# Antibody swaps against a Pseudomonas LuxR-like protein

The target is a Pseudomonas protein containing a LuxR-like autoinducer-binding domain. The site is a mostly helical surface beside a short strand, and the binder is an antibody Fv.

Target sequence: MMLETAAARWASAGNLRPLLEGMPKLVHLLGFEFYLFTSPTSQLHSNLGPEELACLDAFASSNPIPGYVETHELPLLWTVDAFLTAPDLWAVLQASGLRHGWVQPSHLEGTHSSLTVLRPRCVISPQELYRKAGFVMWAAQQLHRASLIHHQGSEVSDTCGR

Starting binder: VH: QVQLVQSGAEVKKPGASVKVSCKASGYTFTSAIMNWVRQATGQGLEWMGWMLPKLGYTGYAQKFQGRVTMTRNTSISTAYMELSSLRSEDTAVYYCARWRVRYSGGIIYRMDVWGQGTTVTVSS VL: QSVLTQPPSVSAAPGQKVTISCSGSSSNIGNNDVYWYQQLPGTAPKLLIYSNSNRPSGIPDRFSGSKSGTSATLGITGLQTGDEADYYCGTRDSSGPSYWVFGGGTKLTVL

Modelled complex:
Amino acid sequence: MMLETAAARWASAGNLRPLLEGMPKLVHLLGFEFYLFTSPTSQLHSNLGPEELACLDAFASSNPIPGYVETHELPLLWTVDAFLTAPDLWAVLQASGLRHGWVQPSHLEGTHSSLTVLRPRCVISPQELYRKAGFVMWAAQQLHRASLIHHQGSEVSDTCGR
Amino acid sequence: QVQLVQSGAEVKKPGASVKVSCKASGYTFTSAIMNWVRQATGQGLEWMGWMLPKLGYTGYAQKFQGRVTMTRNTSISTAYMELSSLRSEDTAVYYCARWRVRYSGGIIYRMDVWGQGTTVTVSS
Amino acid sequence: QSVLTQPPSVSAAPGQKVTISCSGSSSNIGNNDVYWYQQLPGTAPKLLIYSNSNRPSGIPDRFSGSKSGTSATLGITGLQTGDEADYYCGTRDSSGPSYWVFGGGTKLTVL
């Protein structure tokens, strides 16, 4: 399936839950294995495994990414330079296969969120970042908007879910 | 059926070391996290640390830093906890306990399966 | 001294309600989900409540959990003599990496 066709189908879901469910396939088509979306209410959504989740949670207080996202709009490359203040976290991220990618902040309606795309192998070249950054930014904004709509109202109350 | 089966009771003298084993069965050993928790007679639960079977990383409670080592052998699905420089106050029942960790609106830590416990007695 | 404070004991008659409190701080209960464990005499602990209010399969609905601010509460209704046990709260503590903490425990006596 071509990326543009997959993206259009993904975006047509409109609501946060179906958009998140489609994220693993979307980032795979972009050449990544993992995504992390931190909502405007600081809820983490991802396709990480149990050890990776435990590692991120264990080092949450030393994680420099939330501070960057709060004040910046440009992508932050996932490199040792981004984690200079948290070398133990960086070592754990490397061992966990959360090695290459970037963080895309999103700012909307006075709130902020972020979408991170990651893979265990292949460094991000400037050419790859240039080609894909617009798409990741667009996806981040779709998730951000869906998060705000979800919060404002139309929440399903007391319904049986799966 | 998911089980954690621990090694048998130990009696040690002060200054010695003890190594407790915990053999997992009924699940993929590297798909969950292993914890060690101890309980002295008539006392509460005391978390000692966690060990990541896949990655081999550990996190220890500050009280045990420098005295505890948690390891594993993935080929036999077995976790180990070694406590050195034993004192009488280390007399306790030692448990291994499985954490299932998953995401569902937040990170969920389910410490859902516990070993039977290993009594370690430290006496002079 | 436990990071999480529980009353040392509570008691009630069969059929009554009891609550067990767990008080912490912003670094633990304030920012993290709370878990409850039941330990019957002579046995290993058993998970009773996870993520503040959820029951694992096999735990009856007379056990309930809630969290507000830096405090959590375990509720037990329809008290039975088989509920006589030690109860522990537990949670992440974000004041350092990789930390988990338990409360000091509460002995429930059914009179």

Every structure and binding effect described here is predicted by computation, not measured. H: and L: mark the binder's heavy and light chains, and residues without a prefix belong to the target. Numbering runs sequentially along each chain. Each mutant is compared with the working design, the best so far, which at first is the starting binder.

## H:Trp50Val + H:Leu52Asn + H:Leu55Phe + L:Ser98Asp

In CDR-H2, H:Trp50 rests on Ala54 and Ala58, both leucines touch Glu51, and H:Leu55 also reaches Ser96. L:Ser98 in CDR-L3 has no stable partner. What is the expected affinity change for this mutant?

Result: A large decrease, with no reliable pose. Shrinking the tryptophan and making H:Leu52 polar may strip nonpolar cover from the helix, though no swap is tested alone.

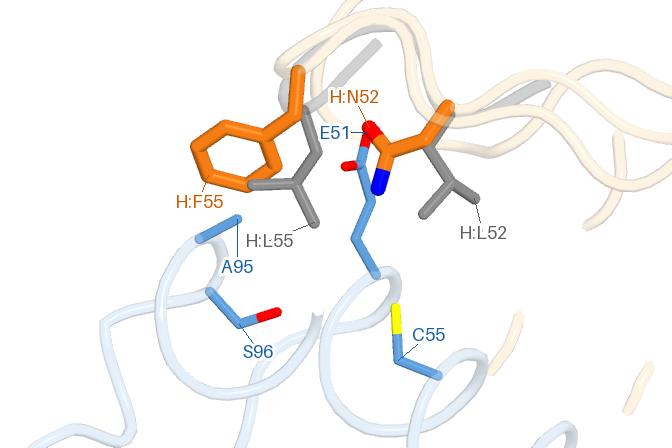
H:Leu55Phe and H:Leu52Asn are overlaid on the earlier pose, with old side chains gray, new ones orange, and target Glu51, Cys55, Ala95 and Ser96 blue. These views use one predicted model apiece and draw its polar contacts as dashes; the description keeps to bonds found in a majority of the models.

## H:Ser31Ile + H:Tyr57Val

H:Ser31 in CDR-H1 grazes Pro50, while H:Tyr57 in CDR-H2 leans on Val92. Does this pair hurt or help binding?

Result: It hurts in the prediction, and the binder's placement is uncertain. Valine may be too short to reach Val92 as the ring does.

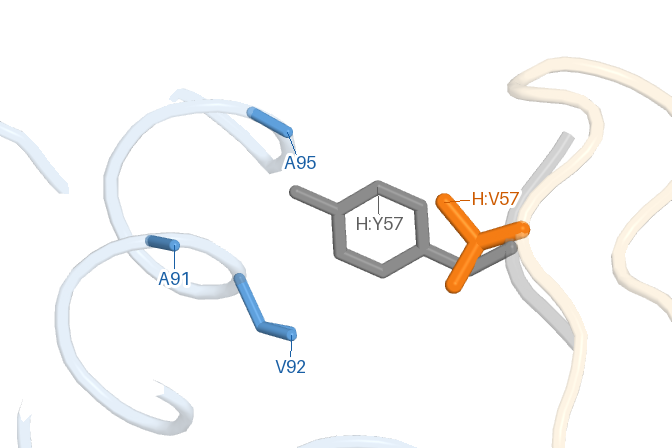
H:Tyr57Val is set on the earlier pose beside Ala91, Val92 and Ala95.

## H:Ile107Val + L:Arg92Tyr

H:Ile107 in CDR-H3 sits against Leu53 and Asp57. L:Arg92 in CDR-L3 forms a salt bridge with Asp57 and hydrogen-bonds to its backbone. Do these swaps push affinity up or down?

Result: Far down, as modelled, and no dependable complex emerges. Tyrosine cannot supply the positive charge, and the smaller valine probably loosens the packing nearby.

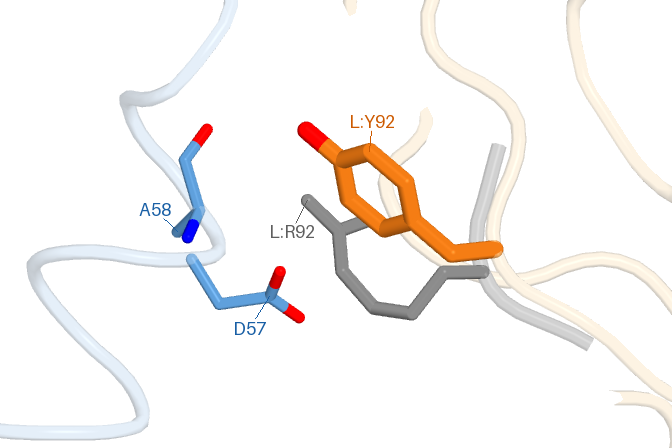
L:Arg92Tyr is superimposed on the earlier pose near Asp57 and Ala58.

## H:Ile33Leu + H:Tyr57Lys

H:Ile33 in CDR-H1 contacts Glu51, and H:Tyr57 covers Val92. Keep or toss, binding-wise?

Result: Toss; predicted binding worsens greatly, leaving the new contacts unknown. A charged lysine is plausibly a poor neighbour for Val92, although leucine's different branching may also matter.

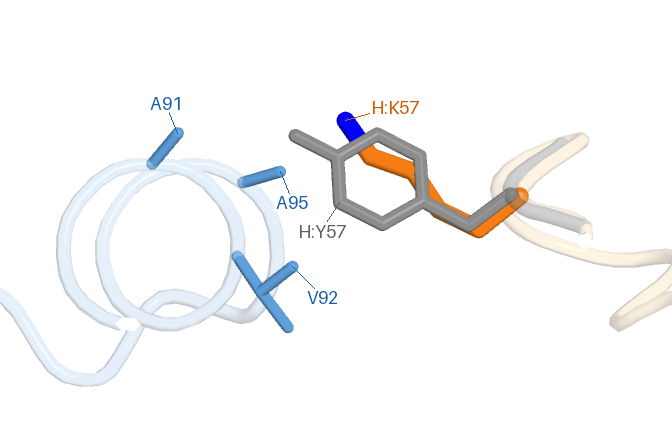
H:Tyr57Lys is placed on the earlier pose by Ala91, Val92 and Ala95.

## H:Tyr109Phe + L:Arg92Gln

H:Tyr109 in CDR-H3 lies against Ala54 and hydrogen-bonds to Asp57, the salt-bridge partner of L:Arg92. How is affinity expected to change?

Result: It falls steeply, with no settled pose. Removing both a hydroxyl and a positive charge likely leaves the aspartate poorly partnered.

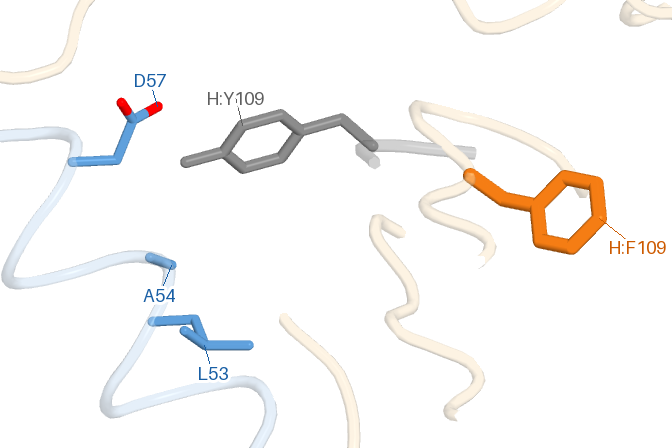
H:Tyr109Phe is overlaid on the earlier pose with Leu53, Ala54 and Asp57.

## H:Tyr103Phe + L:Arg92Lys

H:Tyr103 in CDR-H3 lies along the strand, hydrogen-bonding to His45 and the Leu44 backbone. L:Arg92 holds Asp57. Do the swaps hurt or help?

Result: Neither, by prediction, so the working design stays. H:Phe103 loses both hydrogen bonds but nestles against Gln43 and Leu44, while L:Lys92 reproduces arginine's contacts with Asp57. This suggests that the hydroxyl is dispensable here and that either positive side chain can serve.

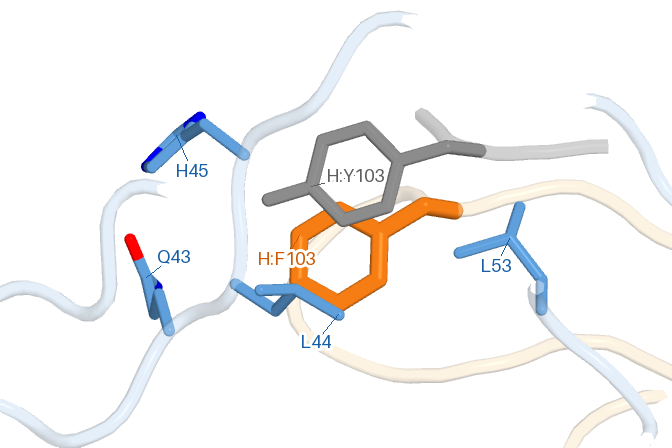
H:Tyr103Phe appears with Gln43, Leu44, His45 and Leu53.

## H:Trp50Phe + H:Tyr109Ile

H:Trp50 covers Ala54 and Ala58, while H:Tyr109 meets Ala54 and Asp57. In your opinion, does affinity go up or down?

Result: Down, in the model, with the geometry unresolved. Smaller side chains may cover the alanines less well, and isoleucine offers Asp57 no hydrogen bond.

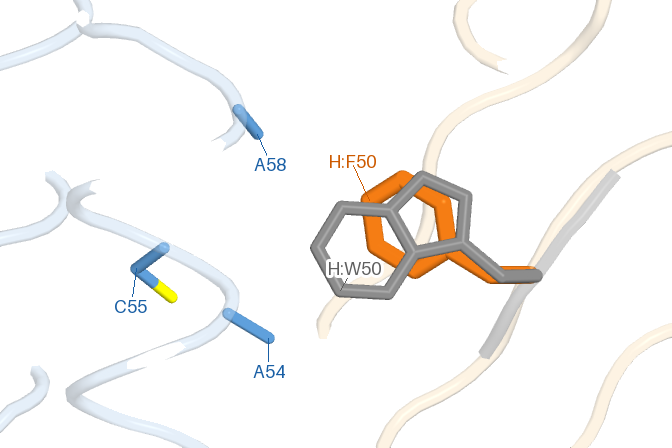
H:Trp50Phe is set on the earlier pose beside Ala54, Cys55 and Ala58.

## H:Pro53Leu + L:Arg92Gln

H:Pro53 in CDR-H2 only brushes Glu51, whereas L:Arg92 pairs with Asp57. Is this one to keep or toss?

Result: Toss; computed binding is much weaker, and no pose is trustworthy. Neutral glutamine gives up the salt bridge, a likely cost, and losing proline may relax the loop.

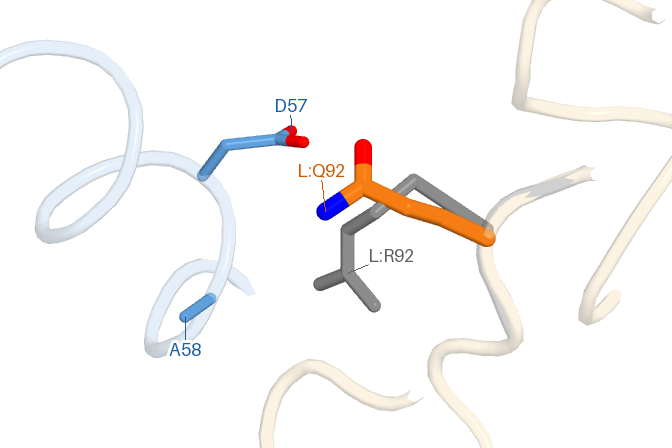
L:Arg92Gln is placed on the earlier pose near Asp57 and Ala58.

## H:Tyr103Leu + L:Ser98Leu

H:Tyr103 hydrogen-bonds to Leu44 and His45, and L:Ser98 makes no lasting contact. What affinity change should we expect?

Result: A large predicted increase, making this the working design. H:Leu103 fits against Leu44, His45, Ser46 and Leu53, while L:Leu98 reaches Ala54, Asp57 and Ala58.

The binder shifts: H:Gly105 gains a backbone-to-backbone hydrogen bond with Leu44, H:Val101 meets Leu53, and L:Pro97 meets Ala58. H:Ile33 leaves Glu51, and H:Trp50 leaves the alanines. Broader nonpolar packing probably outweighs these losses, but the credit cannot be divided between the leucines.

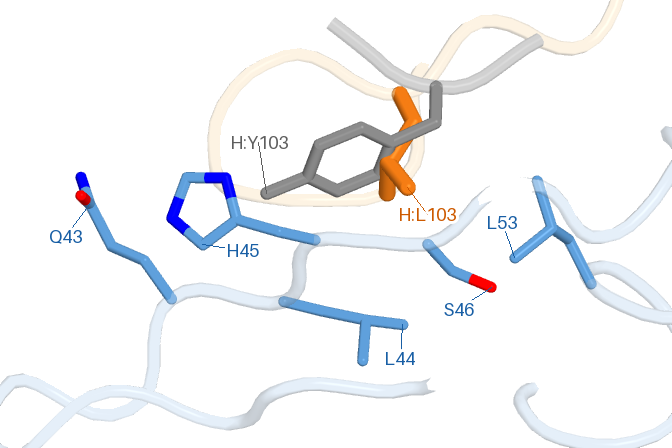
H:Tyr103Leu is shown among Leu44, His45, Ser46 and Leu53.

## H:Ser31Tyr + H:Pro53Phe + H:Lys54His + H:Gly105Tyr

H:Ser31 and H:Pro53 skim Pro50 and Glu51, respectively. H:Lys54 contacts Glu51 and salt-bridges Glu52, and H:Gly105 bonds to the Leu44 backbone. Does this set hurt or help binding?

Result: It is predicted to hurt badly. H:Tyr31 rests on Pro50, H:Phe53 and H:His54 make backbone hydrogen bonds to Glu51, and H:Ser104 gains one to Gln43. However, the Glu52 salt bridge, the Leu44 bond and H:Val101's contact with Leu53 disappear. H:Tyr105 merely grazes Gln43, so its bulk may hold the loop off the strand.

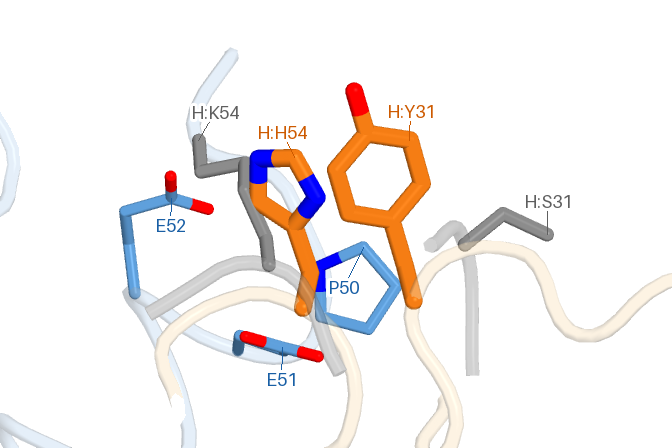
H:Lys54His and H:Ser31Tyr appear beside Pro50, Glu51 and Glu52.

## H:Leu52Trp + H:Leu103Ile + H:Gly105Pro + H:Tyr109Leu

H:Leu52 touches Glu51, and H:Leu103 spans the strand and Leu53. H:Gly105 hydrogen-bonds to Leu44, and H:Tyr109 to Asp57. Which way do these swaps push affinity?

Result: Sharply down, by prediction, without a credible pose. Proline lacks a backbone NH and leucine lacks a hydroxyl, so both hydrogen bonds may be lost.

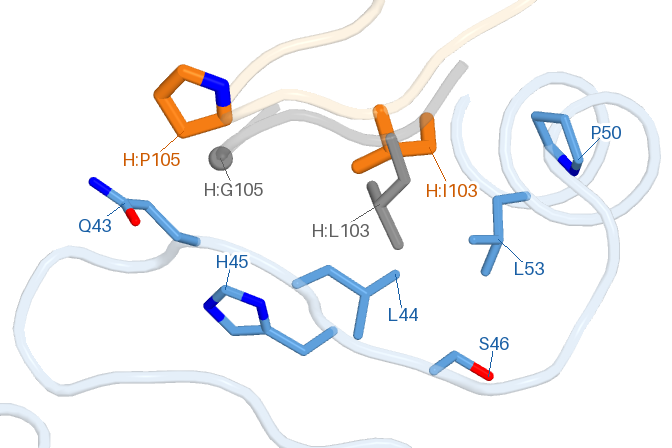
H:Leu103Ile and H:Gly105Pro are drawn with Leu44, His45, Ser46 and Leu53.

## H:Pro53Leu + H:Leu103Phe + H:Ile107Phe + H:Arg110Ile

H:Leu103 lies on the strand and Leu53, and H:Ile107 touches Leu44, Leu53 and Asp57. H:Pro53 hardly reaches Glu51, and H:Arg110 has no regular partner. For binding, keep or toss?

Result: Toss; modelled binding is far worse. In a shifted pose, H:Phe103 only skims Leu44 and the target's tail, while H:Phe107 trades Leu44 for Ala54. H:Leu53 and H:Ile110 stay unengaged. H:Ile33 regains Glu51, but H:Gly105 loses its Leu44 bond, suggesting that the two rings pry CDR-H3 from the strand.

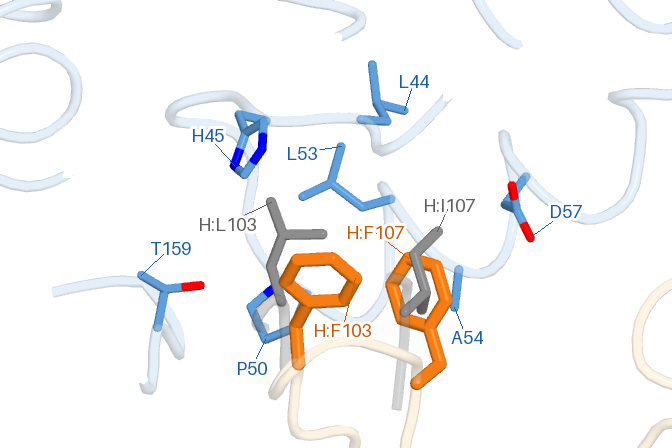
H:Leu103Phe and H:Ile107Phe are shown with Leu44, Leu53, Ala54, Asp57 and Thr159.

## H:Ile107Val + L:Leu98Asn

H:Ile107 spans Leu44, Leu53 and Asp57, and L:Leu98 covers Ala54, Asp57 and Ala58. What is the expected effect on affinity?

Result: A large decrease, with the arrangement left in doubt. Valine shortens one nonpolar side chain and asparagine makes the other polar, probably weakening the packing on the helix.

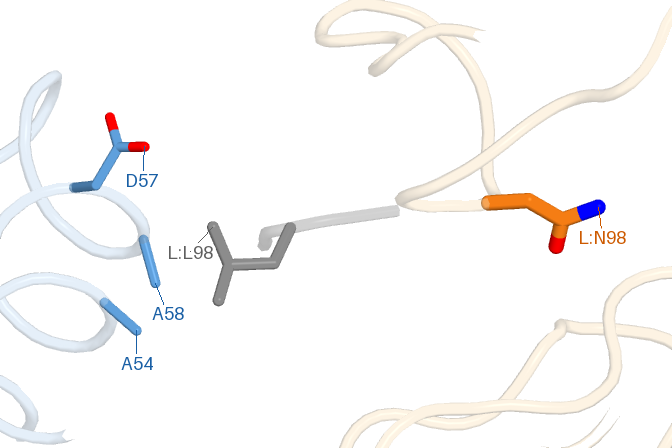
L:Leu98Asn is overlaid on the earlier pose by Ala54, Asp57 and Ala58.

## H:Trp99Leu + L:Pro97Arg

H:Trp99 in CDR-H3 has no consistent target contact, and L:Pro97 in CDR-L3 touches Ala58. Would you say this pair hurts or helps?

Result: It helps predicted binding, and both swaps join the working design. L:Arg97 extends across Ala58 and Phe59, while H:Leu99 remains unengaged. Packing is lost between H:Lys54 and Glu51, H:Val101 and Leu53, and L:Leu98 and Asp57. Arginine's longer reach may contribute, but the contacts do not fully explain the gain.

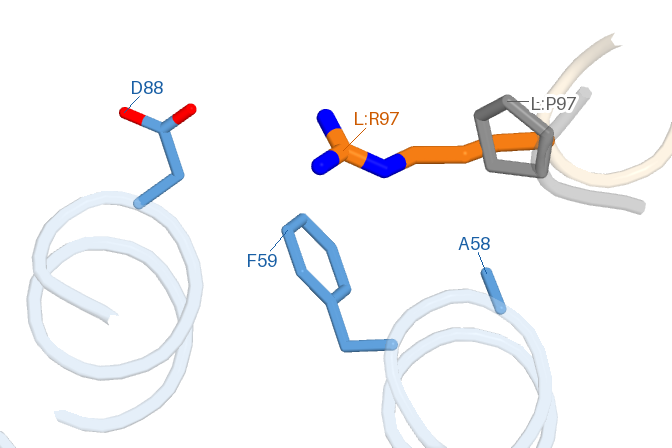
L:Pro97Arg appears with Ala58, Phe59 and Asp88.

## H:Arg102Tyr + H:Leu103Tyr + H:Tyr109Arg + L:Tyr99Arg

H:Leu103 sits against the strand and Leu53, and H:Tyr109 hydrogen-bonds to Asp57. Neither H:Arg102 nor L:Tyr99 holds the target steadily. Does affinity move up or down?

Result: Up, as computed, and all four swaps carry forward. H:Arg109 forms a salt bridge with Asp57, H:Tyr103 hydrogen-bonds to His45, H:Tyr102 brushes Leu53, and L:Arg99 finds no stable partner.

The binder shifts so that H:Thr30 hydrogen-bonds to Glu51 and H:Ile33 covers Ala54 and Ala58. H:Leu52 leaves Glu51, and H:Lys54 loses its Glu51 backbone bond and Glu52 salt bridge. A second positive charge at Asp57 is a plausible benefit, though no mutant isolates it.

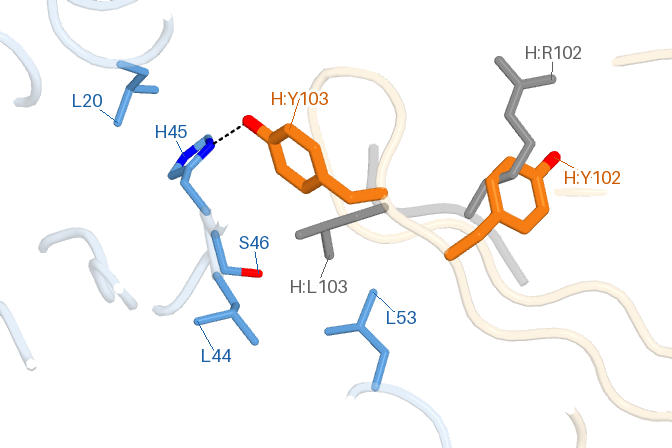
H:Leu103Tyr and H:Arg102Tyr are drawn near Leu20, Leu44, His45 and Leu53.

## H:Leu52Arg + L:Leu98Val

H:Leu52 now rests on Ala54, Cys55 and Ala58, and L:Leu98 on Ser61. Keep or toss this mutant?

Result: Toss; predicted binding drops greatly. The binder adopts a different pose, where H:Arg52 runs along Pro50, Leu53 and Ala54 and salt-bridges Asp57, while L:Val98 scarcely meets Glu51. Leucine's nonpolar patch likely cannot house a charge, and the new salt bridge seems not to compensate.

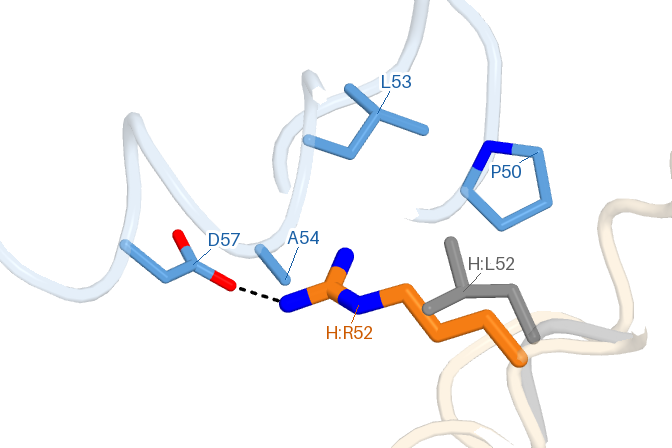
H:Leu52Arg is shown with Pro50, Leu53, Ala54 and Asp57, the old binder superimposed on the new pose.

## H:Ala32Glu + H:Leu52Tyr + H:Tyr103His + L:Arg92Lys

H:Ala32 in CDR-H1 lightly touches Ala54, which H:Leu52 covers along with Cys55 and Ala58. H:Tyr103 bonds to His45, and L:Arg92 pairs with Asp57. What change in affinity is expected?

Result: A large decrease, with no convincing pose, so the working design stands. Glutamate brings negative charge toward an acidic helix, and H:Tyr52 may crowd it. Lysine, tolerated earlier at L:92, is a less likely cause.

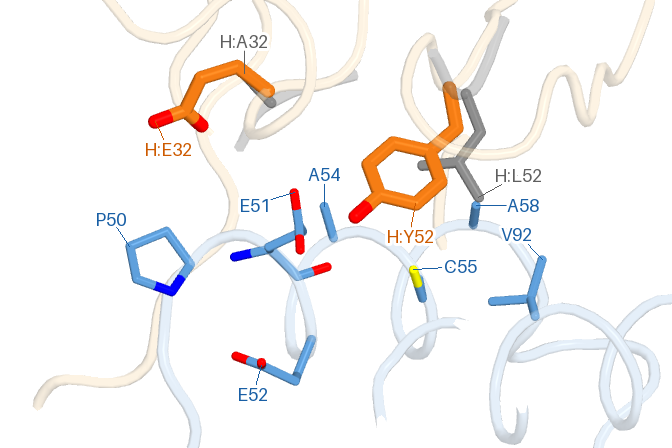
H:Leu52Tyr and H:Ala32Glu are set on the earlier pose near Glu51, Glu52, Ala54, Cys55 and Ala58.

## The best design overall

The best design carries H:Trp99Leu + H:Arg102Tyr + H:Tyr109Arg + L:Pro97Arg + L:Ser98Leu + L:Tyr99Arg, with H:103 back to tyrosine. Its interface is confidently modelled, and its predicted binding is far better than the starting binder's.

Final sequence: VH: QVQLVQSGAEVKKPGASVKVSCKASGYTFTSAIMNWVRQATGQGLEWMGWMLPKLGYTGYAQKFQGRVTMTRNTSISTAYMELSSLRSEDTAVYYCARLRVYYSGGIIRRMDVWGQGTTVTVSS VL: QSVLTQPPSVSAAPGQKVTISCSGSSSNIGNNDVYWYQQLPGTAPKLLIYSNSNRPSGIPDRFSGSKSGTSATLGITGLQTGDEADYYCGTRDSSGRLRWVFGGGTKLTVL

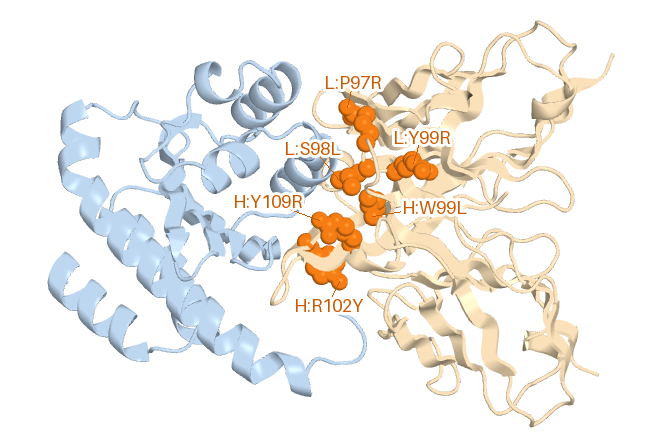
The whole complex shows the target in pale blue, the binder in pale orange, and side chains that differ from the start as orange spheres.

## What does this target want from a binder?

The predictions favor positive charge at Asp57, supplied by L:Arg92 and H:Arg109. Lysine appears able to serve at L:92, whereas every mutant with a neutral residue there fares far worse, always alongside another swap.

They also favor nonpolar cover on the helices. H:Ile33, H:Trp50 and H:Leu52 share the patch formed by Ala54, Cys55, Ala58 and Phe59. H:Leu55 and H:Tyr57 cover Val92, H:Val101 and H:Ile107 meet Leu53, and L:Leu98 reaches Ser61. Glu51 takes polar partners, H:Thr30 and H:Lys54. At the strand, the favored designs have leucine or tyrosine at H:103 and glycine at H:105.

With the caution that the swaps come in groups, the predictions argue against polar or bulky replacements at H:52, loss of the ring at H:57, larger residues at H:105, resizing H:Ile107, and added acidic residues near this acidic helix.